Side-chain replacements in a minibinder for DOPA 4,5-dioxygenase

The target is a bacterial DOPA 4,5-dioxygenase.

Target sequence: MNNQKTPVNIHDYYHAHVYFDQETLEFAKDLCIKAGDLFSLKVGRVHQKPIGPHPKWSCQITFSSNNFDQLIPWLEDNRQGLSVLVHGLTGDNLQDHTEYAYWLGSDVELSLAMFQP

Starting binder sequence: MKDLKKEFIKLRELLKKKNFSKKTKRALESLIDEIEVLMFKALKEKSKEIAKKVIKYGNFFQYYVEFDDELYKQINIIMKFLQ

The two are predicted to dock like this:
Amino acid sequence: MNNQKTPVNIHDYYHAHVYFDQETLEFAKDLCIKAGDLFSLKVGRVHQKPIGPHPKWSCQITFSSNNFDQLIPWLEDNRQGLSVLVHGLTGDNLQDHTEYAYWLGSDVELSLAMFQP
Amino acid sequence: MKDLKKEFIKLRELLKKKNFSKKTKRALESLIDEIEVLMFKALKEKSKEIAKKVIKYGNFFQYYVEFDDELYKQINIIMKFLQ
Repeated sequence: MNNQKTPVNIHDYYHAHVYFDQETLEFAKDLCIKAGDLFSLKVGRVHQKPIGPHPKWSCQITFSSNNFDQLIPWLEDNRQGLSVLVHGLTGDNLQDHTEYAYWLGSDVELSLAMFQP
Repeated sequence: MKDLKKEFIKLRELLKKKNFSKKTKRALESLIDEIEVLMFKALKEKSKEIAKKVIKYGNFFQYYVEFDDELYKQINIIMKFLQ
């Protein structure tokens, strides 16, 4: 049981980015609002365009290590097939979006060139 | 041309007032500098390819300022010059 890959809650702060498209826009918006309300979290804009490293439409949820063990399983149970990127916030954007990132659902190829020197 | 330069001046002045970390301010200032150079080049050359790069950099700026409405809106004003 404990030998499966286990998410490691090793950072103080995180983003979760819920990805969606036109057909799933309203579901994703409601999902993020619900997460923000349930866990008292800051929810970003509902982006209907690529933004930063995110090549699909997305909405971010900001959370901390205190929320990790509640939010992540809730997202897994409620995302219904939407991809979610979860990454640490350490001050190093490239590392945060590579080494300190994992996925709920299918991964999405990030646009990381702007983070490299 | 004069109007676009005024909008970049306004963007930089708004940024100066913000309480970001030194690292974040340097990244944002670097992005503004790059966006300005590419924007004027895209408009002068009427290049759709350079314009796409400007939009990508502008979207990266907005990623950094997600929760700052003034900065988020000001970069949108600048990006509209490509329309």

All structures and binding outcomes here are computed predictions, not measurements.

1. In the binder's third helix, Phe60 rests on the target's Gly52, Pro53, Met114 and Phe115, while Tyr63 lies against target Gly52, Pro53 and His54 and hydrogen-bonds to His97. Would the binder bind better or worse after F60W+Y63M? Better, by prediction, and this variant becomes the running best. Trp60 keeps the same partners and adds a hydrogen bond to the target's Gly52 backbone. Met63 covers only Gly52 and Pro53, and binder Lys23 loses its hydrogen bond to the target's Gly91 backbone. The larger ring may outweigh these losses, but neither replacement can be credited alone.

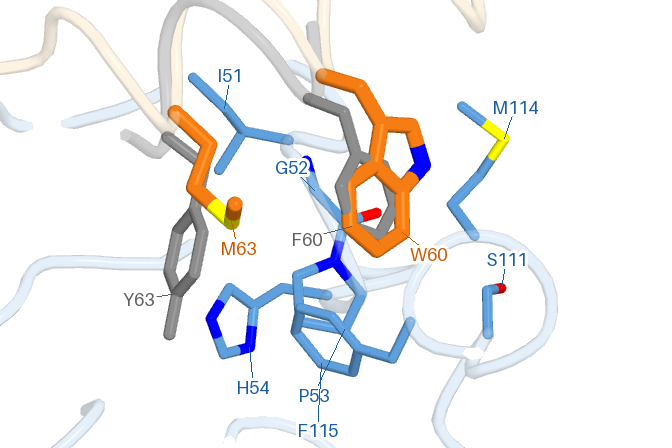
F60W+Y63M near target Gly52, Pro53, Met114 and Phe115, with old side chains gray, new ones orange and target residues blue. Here and below, any dashes link polar atoms that lie close in one sampled model; the description keeps to bonds found in a majority of the models.

2. Leu31, in the binder's second helix, only grazes target Met114. Is L31R enhancing, neutral or detrimental to affinity? Strongly detrimental, as modelled. The variant cannot be placed reliably on the target. So light a contact hardly explains this, though a charged side chain may disturb the binder's own packing.

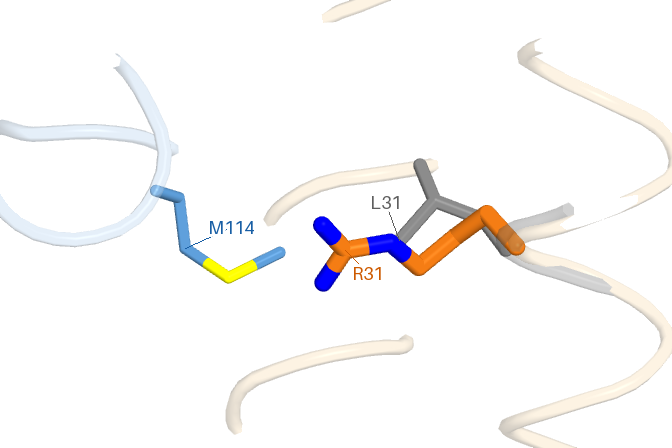
L31R beside target Met114, overlaid on the earlier design's pose.

3. The binder's loop residue Glu66 lies against target Arg45, shares backbone-mediated hydrogen bonds with it, and hydrogen-bonds to target His47. Which binds more strongly, E66Q or the running best? The running best, by a wide predicted margin. The variant's position is uncertain. Glutamine has nearly the same shape, which suggests that the negative charge matters beside this arginine and histidine.

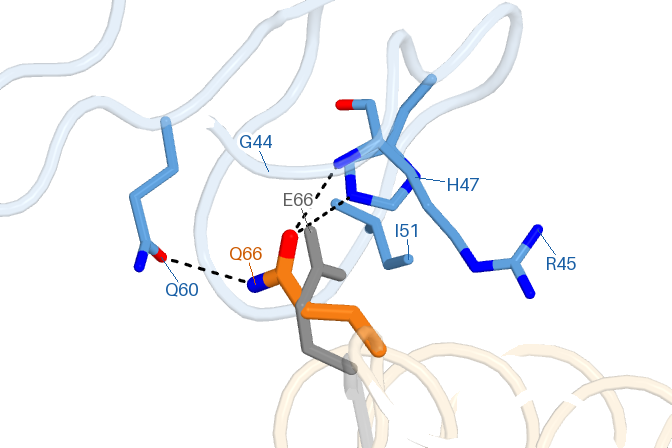
E66Q with target Gly44, Arg45 and His47.

4. Binder Trp60 covers the target's Gly52, Pro53, Met114 and Phe115, and Tyr72, in the binder's fourth helix, leans on target Arg45 and His47, hydrogen-bonding to the latter. What does W60L+Y72Q do to binding strength? Predicted strength drops sharply, and no dependable complex emerges. Removing both rings probably thins the packing in separate patches, though the blame cannot be divided.

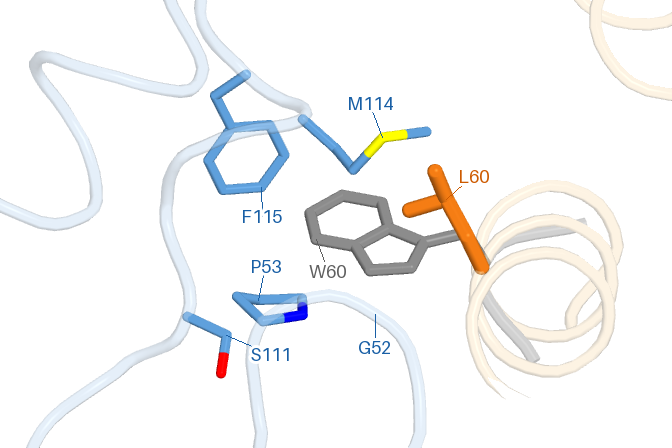
W60L with target Gly52, Pro53, Met114 and Phe115, overlaid on the earlier design's pose.

5. Binder Trp60 hydrogen-bonds to the target's Gly52 backbone, while Tyr64, a helical turn away, just brushes target Asn93. Say we engineer in W60V+Y64R: gain, loss or no real change? A large predicted loss, with no clear docking arrangement. Valine is probably too small to span the tryptophan's patch, and the new charge may do its own harm.

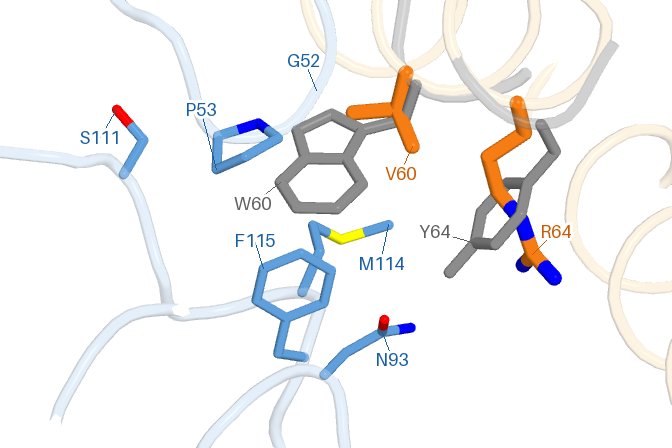
W60V+Y64R with target Gly52, Pro53, Asn93 and Phe115, overlaid on the earlier design's pose.

6. Along the binder's third helix, Trp60 sits on the patch around target Pro53, and Gln62 hydrogen-bonds to target Lys49. Does binding rise after W60Y+Q62H? No, it is predicted to fall. The new contacts are uncertain. Tyrosine may not reproduce the tryptophan's fit, or the less flexible histidine may miss the lysine.

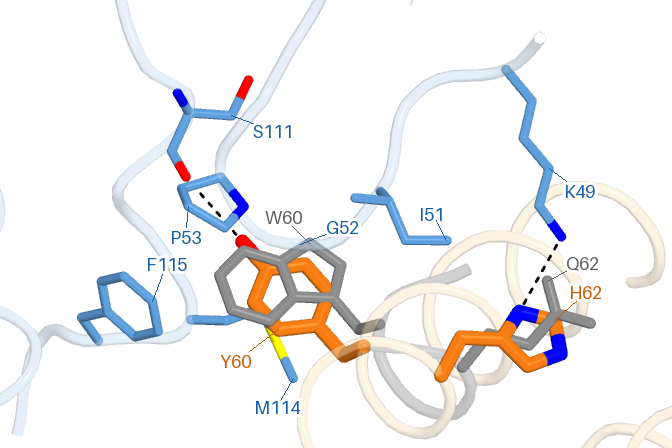
W60Y+Q62H with target Lys49, Gly52, Pro53 and Met114.

7. Asn59, in the binder's third helix, rests against target Lys49 and hydrogen-bonds to both it and the Pro50 backbone, while binder Tyr64 skims target Asn93. Would binding be better or worse after N59K+Y64L? Much worse, the prediction suggests, and it yields no trustworthy placement. A lysine facing Lys49 plausibly trades hydrogen bonds for repulsion, although losing the tyrosine could also count.

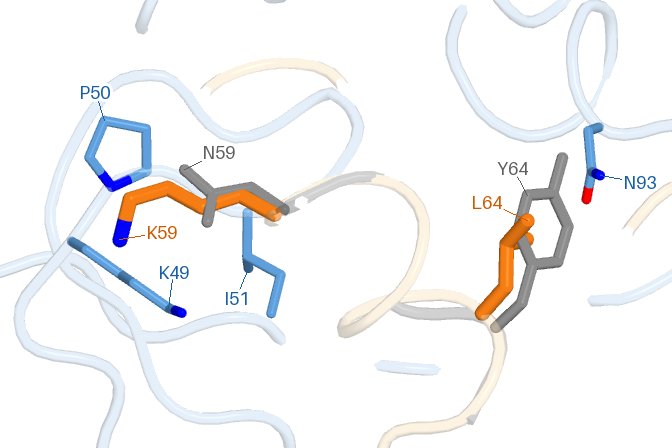
N59K+Y64L with target Lys49, Pro50 and Asn93, overlaid on the earlier design's pose.

8. The binder's loop residue Phe67 lies on target Lys42 and Gly44. Does F67L enhance affinity, leave it alone or harm it? It harms predicted affinity and leaves the binding geometry in doubt. Leucine is also hydrophobic, so this stretch of target loop seems to prefer the breadth of a flat ring.

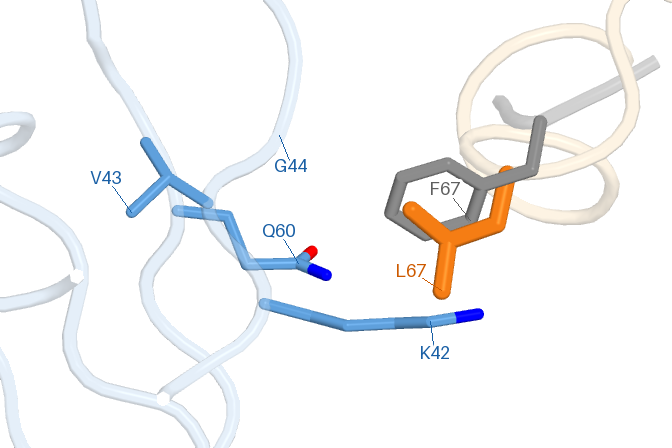
F67L with target Lys42, Val43 and Gly44.

9. Asp69, in the binder's fourth helix, forms a salt bridge with target Arg45. Between D69L and the running best, which holds the target more tightly? The running best is computed to be far stronger. The variant has no well-defined seat, probably because leucine offers nothing to the arginine's positive charge.

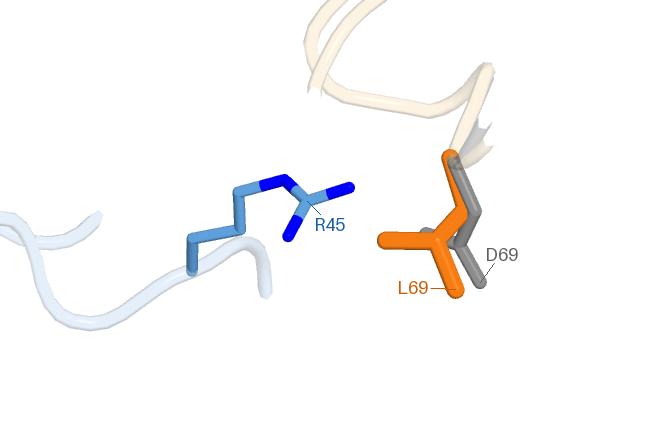
D69L beside target Arg45, overlaid on the earlier design's pose.

10. Binder Leu31 makes only glancing contact with target Met114. How does L31V affect binding strength? Modelled strength decreases, and the complex becomes uncertain. The target contacts again explain little. Valine is shorter and less suited to a helix, so, taken with the arginine result, this hints that leucine supports the binder's fold.

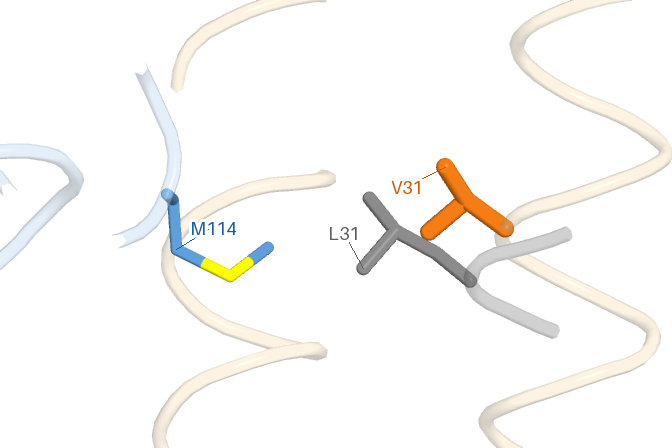
L31V beside target Met114.

11. Suppose D69I replaces the binder aspartate that pairs with target Arg45. Is that a gain, a loss or no real change? A heavy loss in predicted binding, without a reliable docked structure. Isoleucine and leucine branch differently yet fare alike, which points to the missing salt bridge as the common cause.

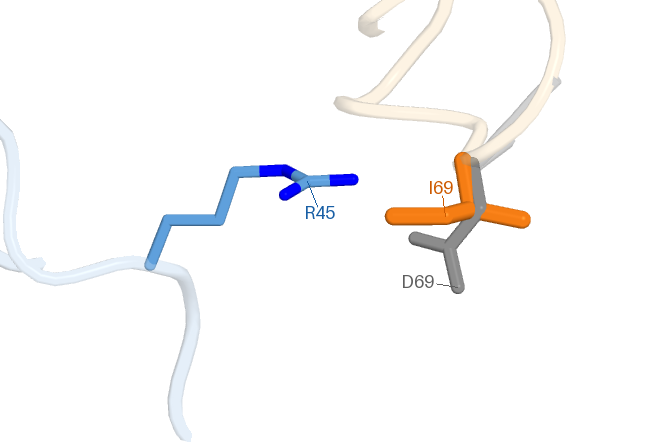
D69I beside target Arg45, overlaid on the earlier design's pose.

12. Tyr57, in the binder's third helix, presses against target Met114. Does binding rise with Y57F? No, it is predicted to stay about flat, and the running best keeps its tyrosine. Phe57 meets the same methionine, suggesting that the ring makes the contact and the hydroxyl adds little.

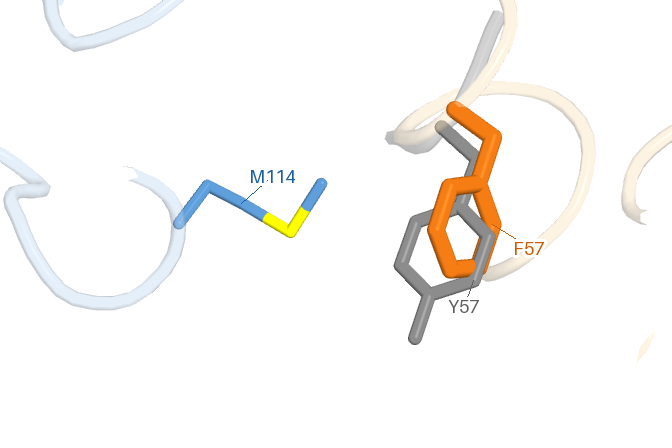
Y57F beside target Met114.

13. Binder Trp60 spans target Gly52, Pro53, Met114 and Phe115, and binder Tyr72 lies against target Arg45 and His47. Would the binder do better or worse with W60H+Y72E? Far worse, according to the calculation, which cannot settle where it sits. Glutamate could in principle attract the arginine, but two smaller, more polar side chains probably give up too much packing.

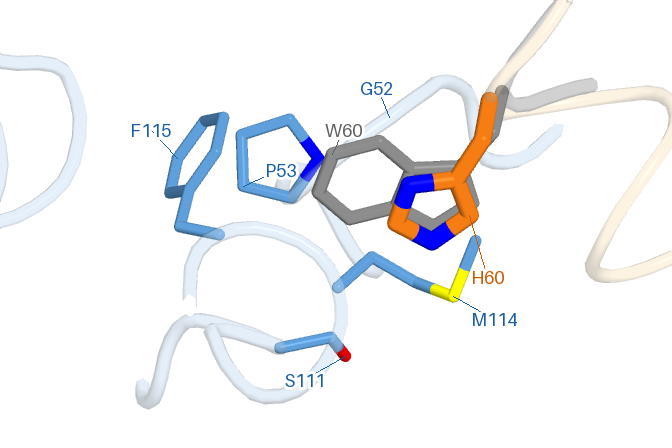
W60H with target Gly52, Pro53, Met114 and Phe115, overlaid on the earlier design's pose.

14. Binder Glu66 hydrogen-bonds with target Arg45 and His47. Is E66D enhancing, neutral or detrimental? Severely detrimental to computed affinity, with no contacts that can be trusted. Aspartate keeps the charge but is one carbon shorter. Together with the glutamine result, this suggests that the site needs both charge and reach.

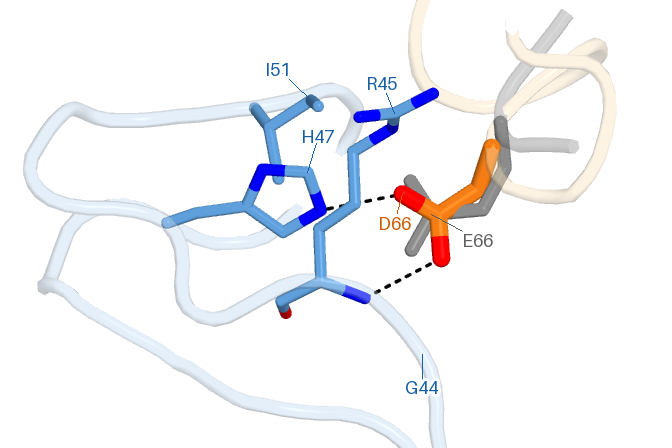
E66D with target Gly44, Arg45 and His47.

15. Binder Met63 rests on target Gly52 and Pro53. Which binds more strongly, M63W or the running best? The variant is predicted to be far stronger and becomes the running best. Trp63 keeps both contacts and extends to target Ile51 and Phe115, while binder Trp60 loses its hydrogen bond to the Gly52 backbone. A broad, rigid ring on this largely nonpolar surface appears to be worth more than that bond.

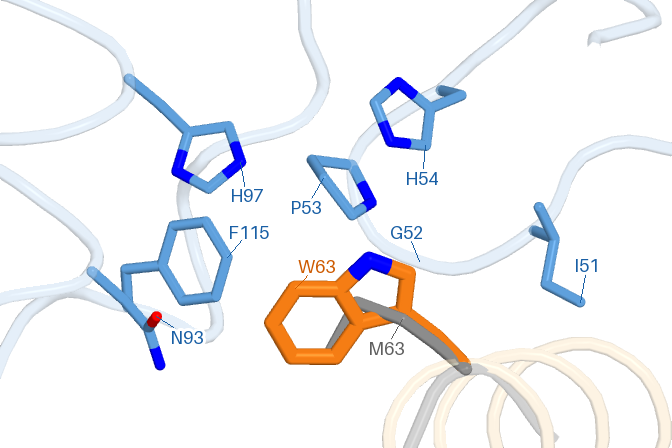
M63W with target Ile51, Gly52, Pro53 and Phe115.

16. Binder Asn59 hydrogen-bonds to target Lys49 and the Pro50 backbone, and binder Phe67 now covers target Lys42, Val43 and Gly44. What is the impact of N59E+F67S? Expected binding strength decreases greatly. Glu59 only skims target Pro50, Ile51 and Gly52, forming no salt bridge with Lys49, and Ser67 scarcely reaches Lys42. Lost hydrogen bonds and lost ring packing may both contribute. An opposite charge nearby does not guarantee a pairing.

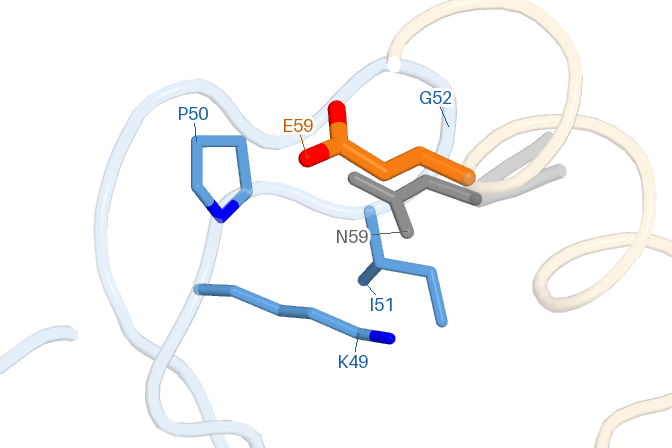
N59E with target Lys49, Pro50, Ile51 and Gly52.

17. Binder Trp63 lies across target Ile51, Gly52, Pro53 and Phe115. Say we introduce W63F: gain, loss or no real change? A predicted loss. Phe63 touches the same residues, so the partners alone do not explain it. The smaller ring may simply cover them less fully.

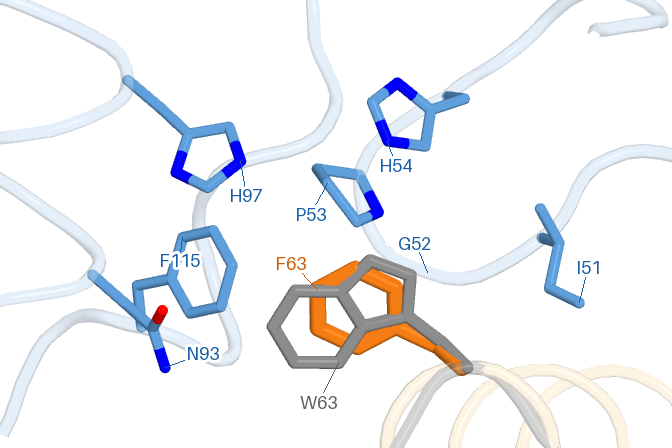
W63F with target Ile51, Gly52, Pro53 and Phe115.

18. In the binder's loop, Glu66 engages target Arg45 and His47, and Phe67 rests along target Lys42, Val43 and Gly44. Does binding rise after E66F+F67L? No, it falls steeply in the prediction, leaving no convincing arrangement. F67L alone hurts an earlier running best, and phenylalanine lacks the glutamate's charge and side-chain hydrogen bonding, so both replacements probably contribute.

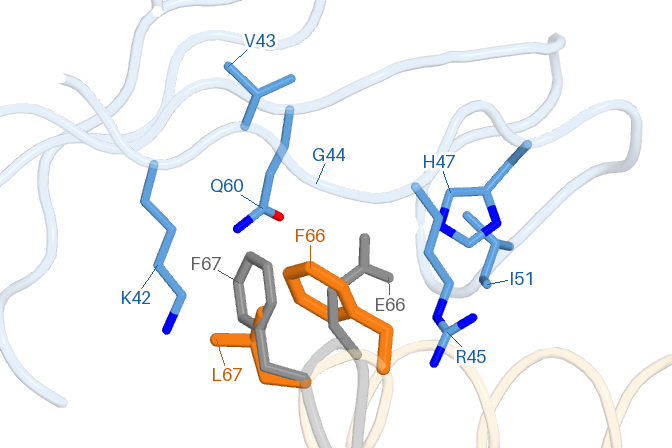
E66F+F67L with target Lys42, Gly44, Arg45 and His47, overlaid on the earlier design's pose.

19. Asn76 and Met79, in the binder's fourth helix, have no consistent contact with the target. Would binding be better or worse after N76D+M79E? Better, as modelled, and the variant becomes the running best. Asp76 lightly touches target Lys49, while Glu79 finds no regular partner. Such sparse contact explains little. Added negative charge may complement the target's Lys49 and Arg45, but neither replacement is tested alone.

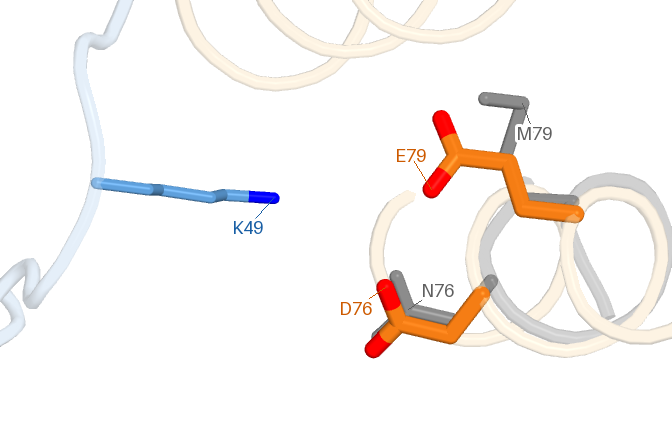
N76D+M79E with target Lys49.

The best design overall carries F60W+Y63W+N76D+M79E relative to the start. It is predicted to bind far better than the starting binder, and its interface is modelled with confidence.

Final binder sequence: MKDLKKEFIKLRELLKKKNFSKKTKRALESLIDEIEVLMFKALKEKSKEIAKKVIKYGNWFQWYVEFDDELYKQIDIIEKFLQ

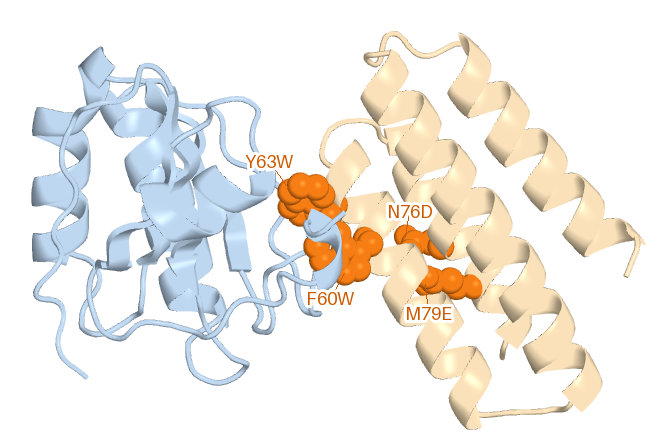
The whole final complex, with the target pale blue, the binder pale orange and side chains that differ from the start as orange spheres.

What does this target want from a binder? The predictions favor large aromatic side chains over the target's Ile51, Gly52, Pro53, Met114 and Phe115, supplied by tryptophans at binder positions 60 and 63. The evidence is direct at 63, where tryptophan beats both methionine and phenylalanine, and less certain at 60, which only changes alongside other positions. Next to this patch, the amides of binder Asn59 and Gln62 hydrogen-bond to target Lys49, and Asn59 also reaches the Pro50 backbone.

Along the target loop from Lys42 to His47, the predictions favor a binder with glutamate at 66 for charge and reach, phenylalanine at 67 for flat packing, and aspartate at 69 to pair with target Arg45. Binder Tyr72 adds packing and a hydrogen bond there, though it too is only replaced in pairs. Acidic residues at binder positions 76 and 79 are favored when introduced together, and position 57 accepts tyrosine or phenylalanine.

The predictions disfavor shortening or neutralizing binder Glu66, putting a hydrophobic residue in place of Asp69, and shrinking the rings at the interface. They also argue against arginine or valine in place of binder Leu31, even though it hardly meets the target.